The target is beta-barrel assembly machine subunit BamE from Ferrimonas.

Target sequence (possibly one domain of the protein): MRWMGITVAALLLLSGCSRITQDNYDKLELGMSKADVEAVIGRADDCSGSMGTETCVWGTDQRQIKVGFAADRAMLFTHKGL

Starting antibody Fv, with VH and VL each numbered sequentially: VH: QVQLQESGPGLVAPSQSLSITCTVSGFSLTRNIVNWVRQPPGKGLEWLGMIFKDGGTMYNSALKSRLSISKDNSKSQVFLKMNSLHTDDTARYYCARVYRKYMDYWGQGTTVTVSS VL: DIVLTQSPASLSASVGETVTITCRASGNAYNTVAWYQQKQGKSPQLLVYYADNLADGVPSRFSGSGSGTQYSLKINSLQPDDFGSYYCQHGSFDMWTFGGGTKLEIK

Computed backbone of the complex, before any changes:
């Protein structure tokens, strides 16, 4: 069965880009889980981290949200181009 | 209207423990984070720790071995406990609500003096 | 851990003057800097968040700016009610930190 990951990823990227807004960034709260953040702004485009931390990025280099998680709690929030 | 109010012991002997209660109104502890901050006389602000919506905690690393933060959601109370007190722990102790990412409402603070 | 260094530690100024207070971070703070005002004998109050956003009800004569390691709070046309102490603040993954404070006094 061909998994629809490419199609789902493309749809999620399009949905994520449309939800990458100043209003949605403003709704993000300290302590949110990754799932809680994704419920607001869509699935992350890329995540990386080590030793109990994770940083995820939504959007492009020009228009993006970044969220840093420690123990699945959002602790750092940045944005540009919104 | 959002309010926070600290209640503490006033005077405490060294080596003992302090307990401070933050009573909140106008918001729910199940939907908000509360910070603890202190200020020694004539000095600046020092972050102590926070309690998350789910009851998890995070502490200032320099004080972590002596601090405990807990809450009772149904009573709208947050508790700060600090063990093994020193005279340097003399300060005004504040609780503050975290709104989104920053502290927007603070209590009046309560002064704790650690002295013989 | 990021250390915040405020400058100056104290400042004397007259009503009507414009002042600037700086906050230097030991590493990139990514605009996650807030400013708090504390009037004598009172609790701190939020002025600015995310480097340059005014909190609700804060007069427009206050402004924040900066990026990277350098952040500033500017107060245009000082009023009598503006005298007190000012603190910058940053939160990391595991630590919240305040600057050392700036005491703003009447000249």
């Amino acid at each position: 069965m061909r998994w629809m990951g490419i199609t789902v990823a493309a749809l999620l990227l399009l949905s994520g880009c449309s939800r990458i807004t100043q209003d949605n960034y403003d709704k993000l709260e300290l302590g949110m889980s990754k799932a809680d953040v994704e419920a607001v702004i869509g699935r992350a485009d890329d995540c990386s981290g080590s030793m109990g931390t994770e940083t995820c990025v939504w959007g492009t280099d020009q228009r993006q949200i970044k969220v840093g998680f420690a123990a699945d709690r959002a602790m750092l929030f940045t944005h540009k181009g919104l | 209207q959002v309010q926070l109010q600290e209640s503490g012991p006033g005077l405490v002997a060294p080596s003992q423990s302090l307990s401070i209660t933050c009573t909140v109104s106008g918001f729910s502890l199940t939907r908000n984070i509360v910070n603890w901050v202190r200020q020694p006389p004539g000095k600046g602000l020092e972050w102590l720790g926070m309690i998350f919506k789910d009851g998890g905690t995070m502490y200032n690393s320099a004080l972590k071995s002596r601090l405990s933060i807990s809450k009772d959601n149904s009573k709208s109370q947050v508790f700060l406990k600090m063990n093994s007190l020193h005279t340097d722990d003399t300060a005004r102790y504040y609780c503050a609500r975290v709104y989104r990412k920053y502290m927007d409402y603070w209590g009046q603070g309560t002064t704790v003096t650690v002295s013989s | 851990d990021i250390v915040l260094t405020q400058s100056p530690a104290s400042l004397s100024a007259s009503v009507g003057e414009t002042v600037t207070i700086t906050c230097r971070a030991s590493g990139n703070a990514y605009n996650t800097v807030a400013w708090y005002q504390q009037k004598q004998g009172k609790s701190p109050q939020l002025l600015v968040y995310y480097a340059d956003n005014l909190a609700d009800g804060v007069p427009s004569r206050f402004s924040g700016s900066g990026s990277g390691t350098q952040y500033s709070l500017k107060i245009n046309s000082l009023q009598p009610d503006d005298f007190g102490s000012y603190y910058c603040q940053h939160g990391s993954f595991d630590m919240w930190t305040f600057g050392g404070g700036t005491k703003l006094e009447i000249k």

All structures and effects on binding here are computed predictions, presumably reasonable guesses but not measurements.

## Design 1: VH 53, 100, 101

Q: What does VH p.Lys53Tyr/p.Arg100Asn/p.Lys101Thr do to the starting design?

A: Predicted binding is greatly reduced. Originally, Lys53 forms a salt bridge with target Glu29, while Arg100 and Lys101 hydrogen-bond to the target backbone between Tyr25 and Leu30. The variant cannot be placed reliably, so the loss cannot be traced to one mutation.

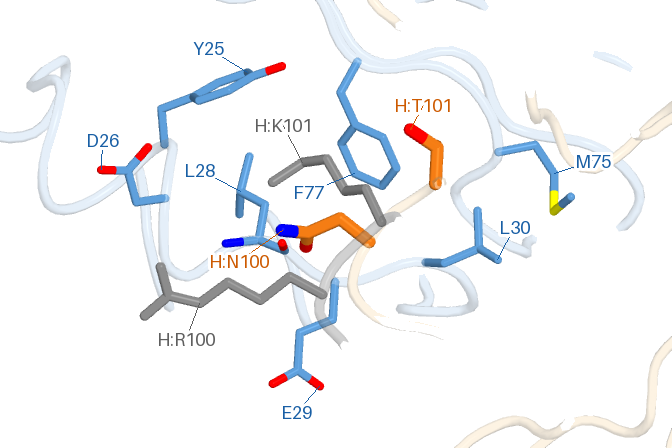
VH p.Arg100Asn/p.Lys101Thr overlaid on the earlier pose, with old side chains gray, new ones orange, and target residues, including Tyr25, Asp26 and Leu30, blue. Each close-up shows one of several predicted models, with close polar atoms joined by dashes; the description keeps to bonds found in a majority of the models.

## Design 2: VH 33, 56 and VL 50

Q: How does VH p.Ile33Ser/p.Gly56Asn fare with VL p.Tyr50Phe?

A: It comes out far behind in the prediction. Ile33 had rested on target Leu30, Gly56 had grazed Arg73, and Tyr50 had hydrogen-bonded to the His79 backbone. Losing a hydrophobic contact or a hydroxyl could matter, but the new pose is too uncertain to tell.

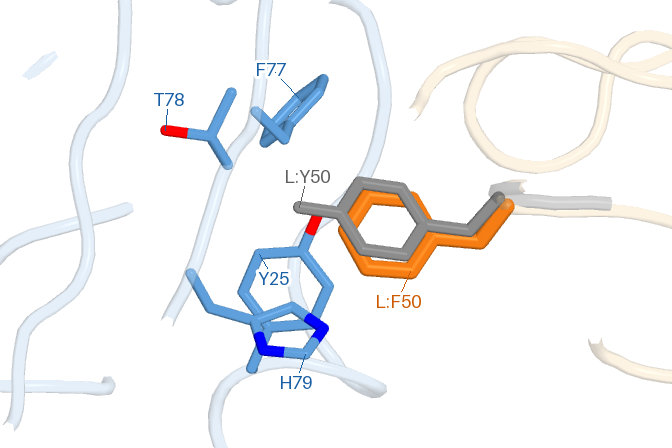
VL p.Tyr50Phe overlaid on the earlier pose, near target Thr78 and His79.

## Design 3: VH 101

Q: What happens with VH p.Lys101Arg?

A: It is expected to reduce affinity. This CDR-H3 arginine keeps lysine's hydrogen bonds to the backbone of target Tyr25 and Leu28 and adds one to the Tyr25 side chain. However, VH Val98 leaves target Leu30, and VL Tyr50 trades its Thr78 packing and His79 backbone bond for contacts with Asp26 and Leu28. That rearrangement may be the cost.

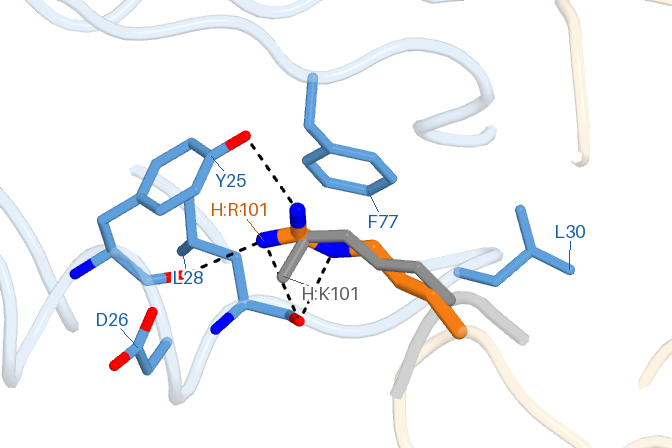
VH p.Lys101Arg beside target Tyr25, Leu28 and Phe77.

## Design 4: VH 100 and VL 30, 93

Q: What about VH p.Arg100Tyr with VL p.Tyr30Leu/p.Phe93Val?

A: Predicted binding is essentially unchanged. Tyr100 still engages target Asp26 and keeps the backbone-to-backbone bond with Leu30, and VL Leu30 takes over the contact with target Thr78. The smaller Val93 keeps target Gly68 and Leu76 but loses Phe69 and Ala70. These positions seem to allow some variety.

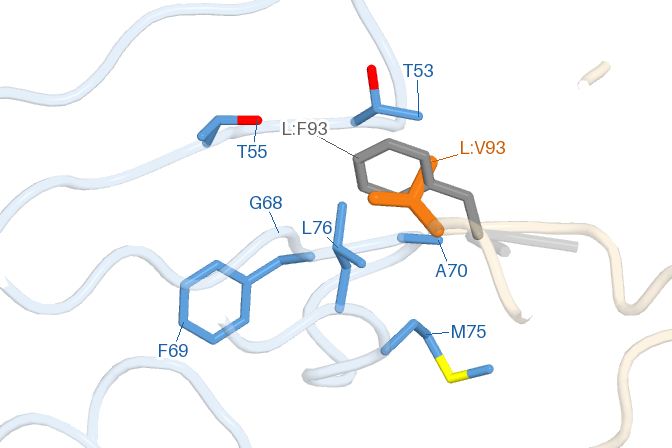
VL p.Phe93Val near target Gly68, Ala70 and Leu76.

## Design 5: VL 30, 50, 91

Q: How does VL p.Tyr30Phe/p.Tyr50Pro/p.Gly91Asn compare with the running best?

A: The combination is predicted to be harmless. Pro50 gives up tyrosine's hold on target Thr78 and His79, but Phe30 now covers both and forms a backbone hydrogen bond to Tyr25, perhaps compensating. Position 91 stays marginal, and VH Lys53 loses its salt bridge. The starting design remains the running best.

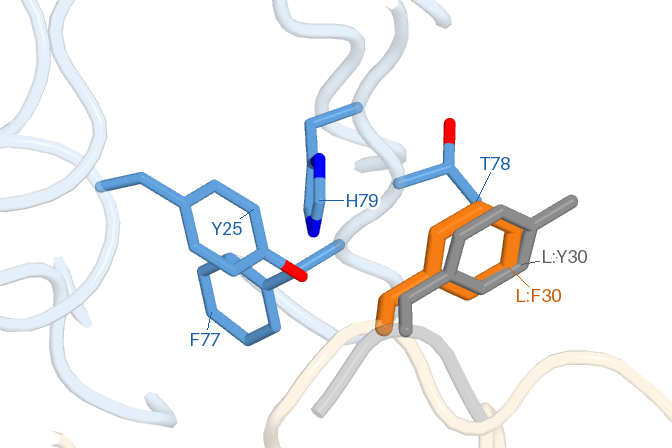
VL p.Tyr30Phe near target Tyr25, Thr78 and His79, with the old binder overlaid on the new pose.

## Design 6: VH 56

Q: What follows from VH p.Gly56Pro in CDR-H2?

A: Predicted binding is reduced. Proline lies against target Arg73, which glycine only brushed, but VH Val98 and the backbone of VH Arg100 both lose target Leu30. Proline restricts the backbone and may shift how the antibody sits.

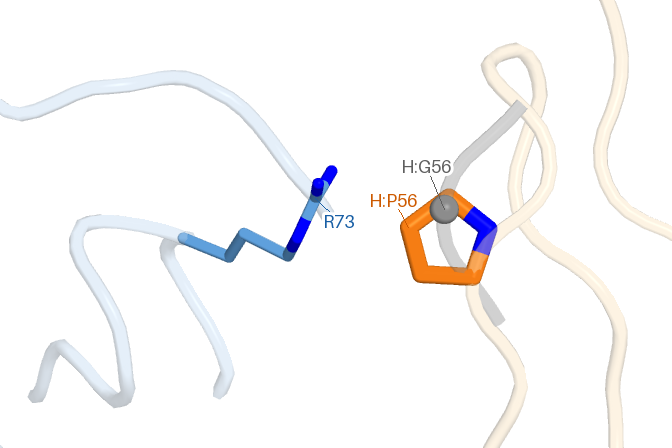
VH p.Gly56Pro beside target Arg73.

## Design 7: VH 100

Q: What is the effect of VH p.Arg100Gly?

A: The mutation is predicted to be harmful. Arginine's contacts with target Asp26 and Glu29 disappear, and its backbone bond to Leu30 fades to a faint touch. Nearby, VH Val98 loses target Leu30 and VH Lys101 loses Tyr25, suggesting that flexible glycine loosens CDR-H3.

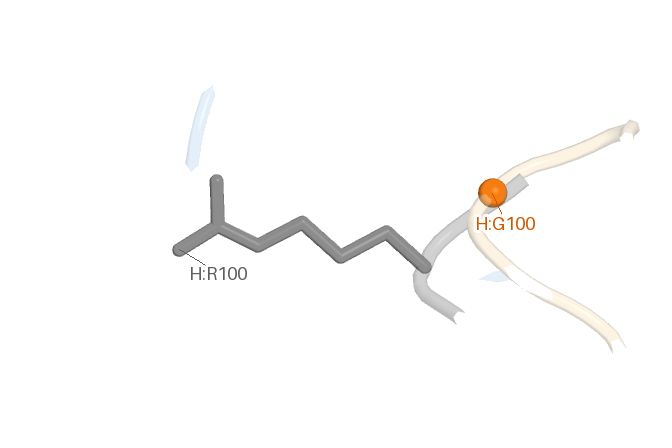
VH p.Arg100Gly, with the old binder overlaid on the new pose and no target residue close enough to draw.

## Design 8: VH 53 and VL 92, 93

Q: How does VH p.Lys53Arg fare with VL p.Ser92Gly/p.Phe93Ile?

A: It comes out ahead in the prediction and becomes the running best. Arg53 keeps the salt bridge to target Glu29, and its longer side chain also hydrogen-bonds to the Leu30 backbone. Branched Ile93 retains target Gly68, Ala70 and Leu76 on the strands, exchanging Phe69 for Thr53, while position 92 stays peripheral. All three mutations carry forward, though their separate shares are unknown.

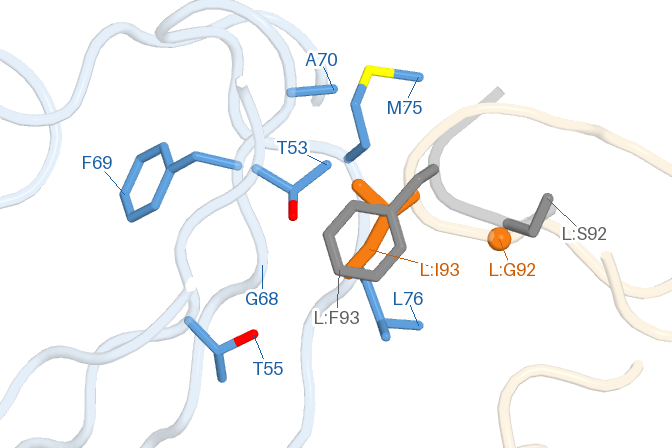
VL p.Ser92Gly/p.Phe93Ile near target Thr53, Gly68, Ala70 and Leu76.

## Design 9: VL 93

Q: What does VL p.Ile93Pro do to this running best?

A: It is expected to reduce affinity sharply. Isoleucine sat against target Thr53, Gly68, Ala70 and Leu76, whereas proline only skims the surface. Its ring probably lacks the reach of phenylalanine, valine or isoleucine here, and may also distort CDR-L3.

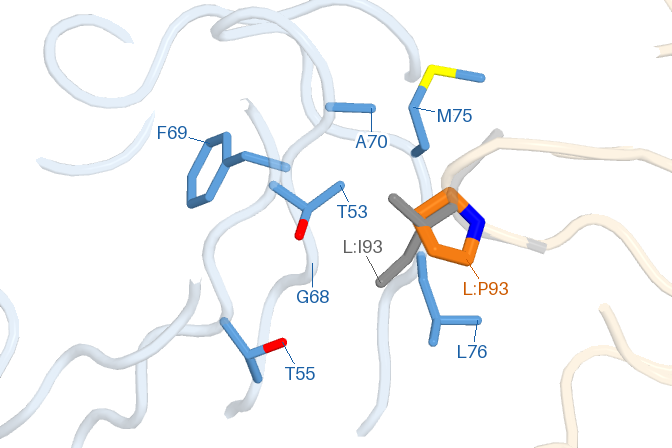
VL p.Ile93Pro near target Thr53, Gly68, Ala70 and Leu76.

## Design 10: VH 100

Q: What happens with VH p.Arg100Asn alone?

A: Predicted binding is about the same. Arginine's hydrogen bonds to target Asp26 and Leu30 go, and asparagine makes no lasting contact, so the contacts do not explain the tolerance. Unlike glycine, asparagine may preserve the loop's shape, although glycine was tried in an earlier background. Arg100 stays.

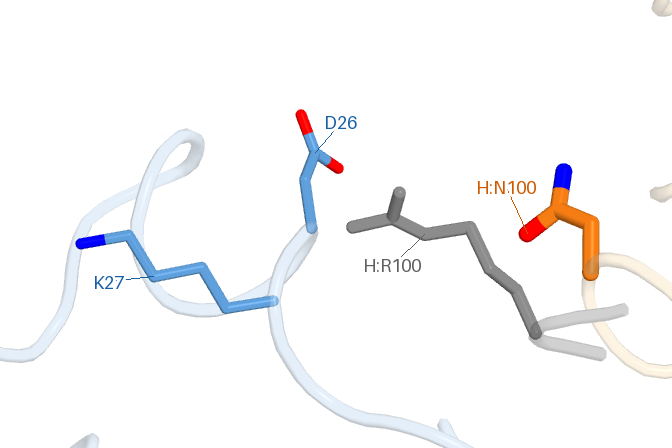
VH p.Arg100Asn near target Asp26 and Lys27.

## Design 11: VH 52, 101 and VL 30

Q: What about VH p.Phe52Trp/p.Lys101Leu with VL p.Tyr30His?

A: This design falls far behind in the prediction. Trp52 adds target Leu30 to phenylalanine's contacts, and His30 still meets target Thr78. Leu101 lies against target Leu76 and Phe77 but has no amine to bond with the Leu28 backbone. That loss or tryptophan's bulk could be responsible, but neither is isolated.

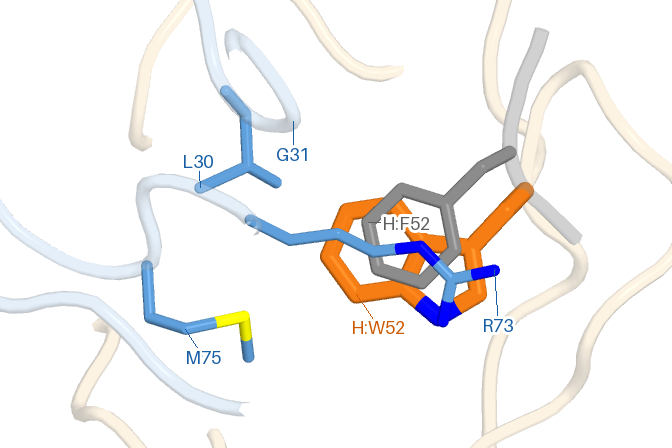
VH p.Phe52Trp beside target Leu30, Gly31, Arg73 and Met75.

## Design 12: VL 32

Q: What is the effect of VL p.Thr32Asn in CDR-L1?

A: Predicted binding is improved, making this the running best. Asparagine keeps threonine's contact with target Leu76 and adds a hydrogen bond to the Phe77 backbone. Its amide probably reaches a polar group on the strand that the shorter threonine cannot. VL Tyr50 also gains packing against target Thr78, while VL Ile93 trades Ala70 and Leu76 for Phe69.

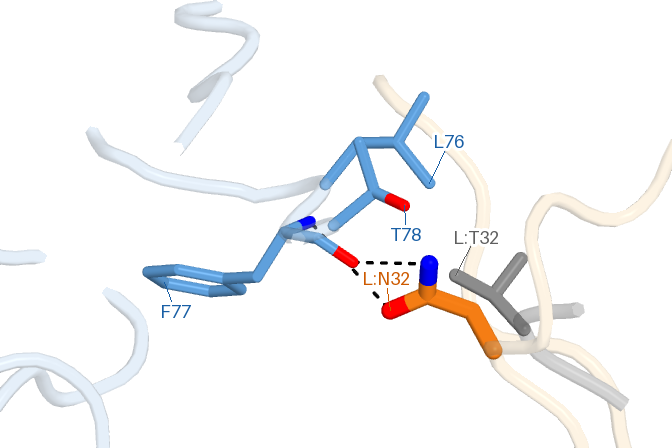
VL p.Thr32Asn beside target Leu76, Phe77 and Thr78.

## Design 13: VH 33, 53, 101

Q: How does VH p.Ile33Tyr/p.Arg53Phe/p.Lys101Trp compare?

A: It is predicted to be very harmful. Aromatic rings replace the isoleucine on target Leu30, the arginine paired with Glu29 and the lysine bonded to the Leu28 backbone. Crowding and lost charge are both plausible causes, but no dependable pose emerges.

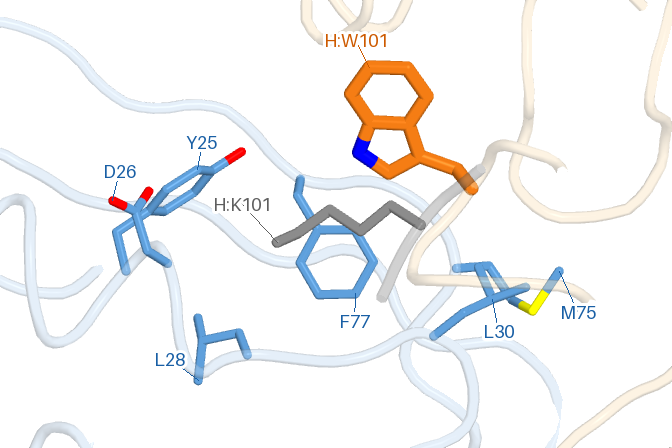
VH p.Lys101Trp overlaid on the earlier pose, near target Tyr25, Leu28 and Phe77.

## Design 14: VH 101

Q: What does VH p.Lys101Arg do in the current background?

A: Predicted binding is roughly unchanged, and lysine stays. Arginine keeps the bond to the target Leu28 backbone and adds bonds to Tyr25. Unlike in design 3, VH Val98 and VL Tyr50 hold their contacts, which may explain why the penalty disappears.

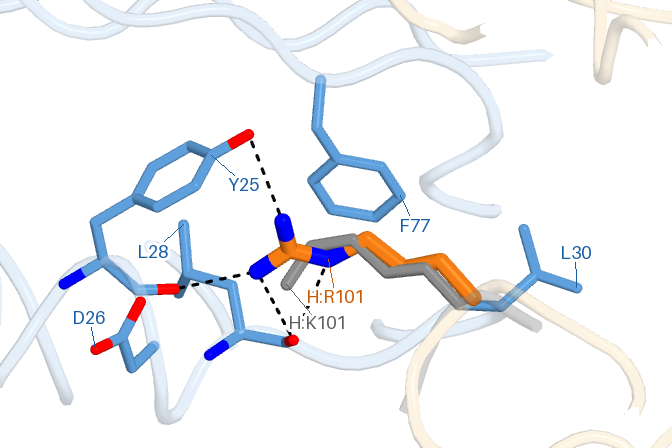
VH p.Lys101Arg beside target Tyr25, Leu28 and Phe77.

## Design 15: VH 52

Q: What follows from VH p.Phe52Ala?

A: Predicted binding is greatly reduced. The ring covered target Gly31, Arg73 and Met75, while alanine hardly reaches Arg73. VH Met50 also loses target Leu30. Removing the ring probably leaves a gap where the target's loop meets its strand.

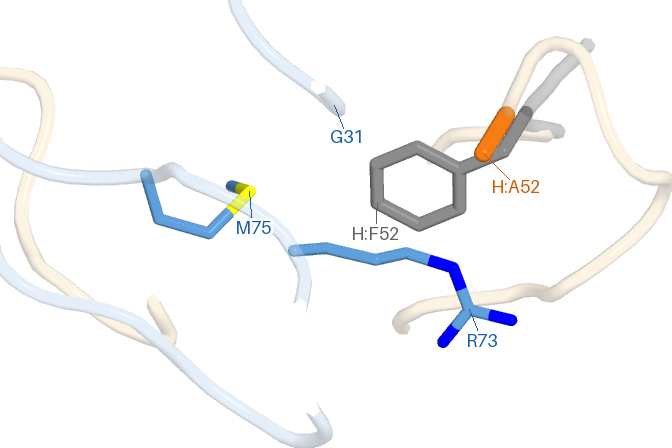
VH p.Phe52Ala near target Gly31, Arg73 and Met75.

## Design 16: VH 33

Q: What happens with VH p.Ile33Phe in CDR-H1?

A: It is expected to reduce affinity substantially. Phenylalanine keeps target Leu30 and adds Gly31, but VH Phe52 loses Gly31, and VH Val98 and Arg100 lose their contacts with Leu30. The larger ring seems to crowd out its neighbours.

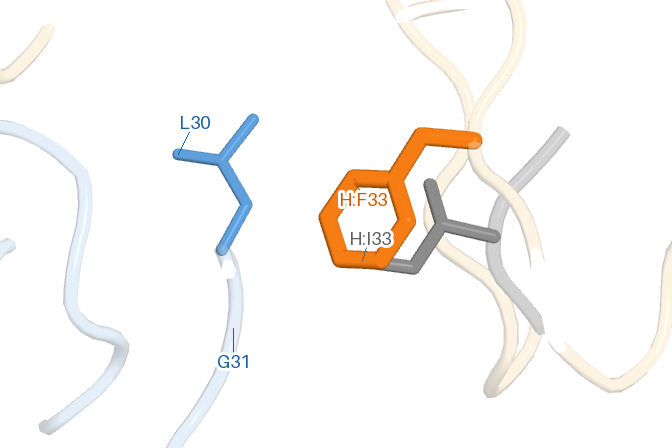
VH p.Ile33Phe beside target Leu30 and Gly31.

## What this target wants

The best design overall is design 12, carrying VH p.Lys53Arg and VL p.Thr32Asn/p.Ser92Gly/p.Phe93Ile. It comes out ahead of the start in the prediction, with a moderately confident interface.

Final sequence: VH: QVQLQESGPGLVAPSQSLSITCTVSGFSLTRNIVNWVRQPPGKGLEWLGMIFRDGGTMYNSALKSRLSISKDNSKSQVFLKMNSLHTDDTARYYCARVYRKYMDYWGQGTTVTVSS VL: DIVLTQSPASLSASVGETVTITCRASGNAYNNVAWYQQKQGKSPQLLVYYADNLADGVPSRFSGSGSGTQYSLKINSLQPDDFGSYYCQHGGIDMWTFGGGTKLEIK

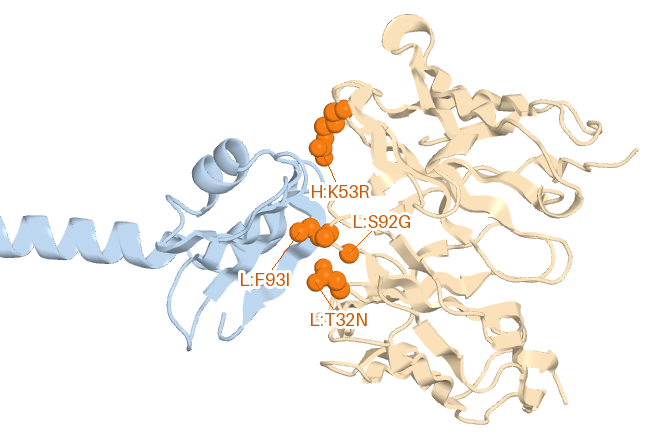
The final complex, with the target pale blue, the binder pale orange and side chains that differ from the start as orange spheres.

The predictions favor a snug hydrophobic cradle for target Leu30, formed by VH Ile33, Met50 and Val98 and VL Trp96, with VH Phe52 covering target Gly31, Arg73 and Met75. Around it, VH Arg53 and Asp54 pair with target Glu29 and Arg73, though neither was varied alone.

They also favor hydrogen bonds to exposed target backbone, from a long basic side chain at VH 101 to Leu28 and from VL Asn32 to Phe77. VL 93 suits a hydrophobic side chain that reaches the strand around target Gly68. VL Tyr30 and Tyr50 cover target Thr78 and His79 but appear more replaceable, as does VH Arg100.

The changes to avoid, by these predictions, are phenylalanine at VH 33, alanine at VH 52, proline at VH 56 or VL 93, and glycine at VH 100. An added contact is a poor trade when it displaces the residues around target Leu30.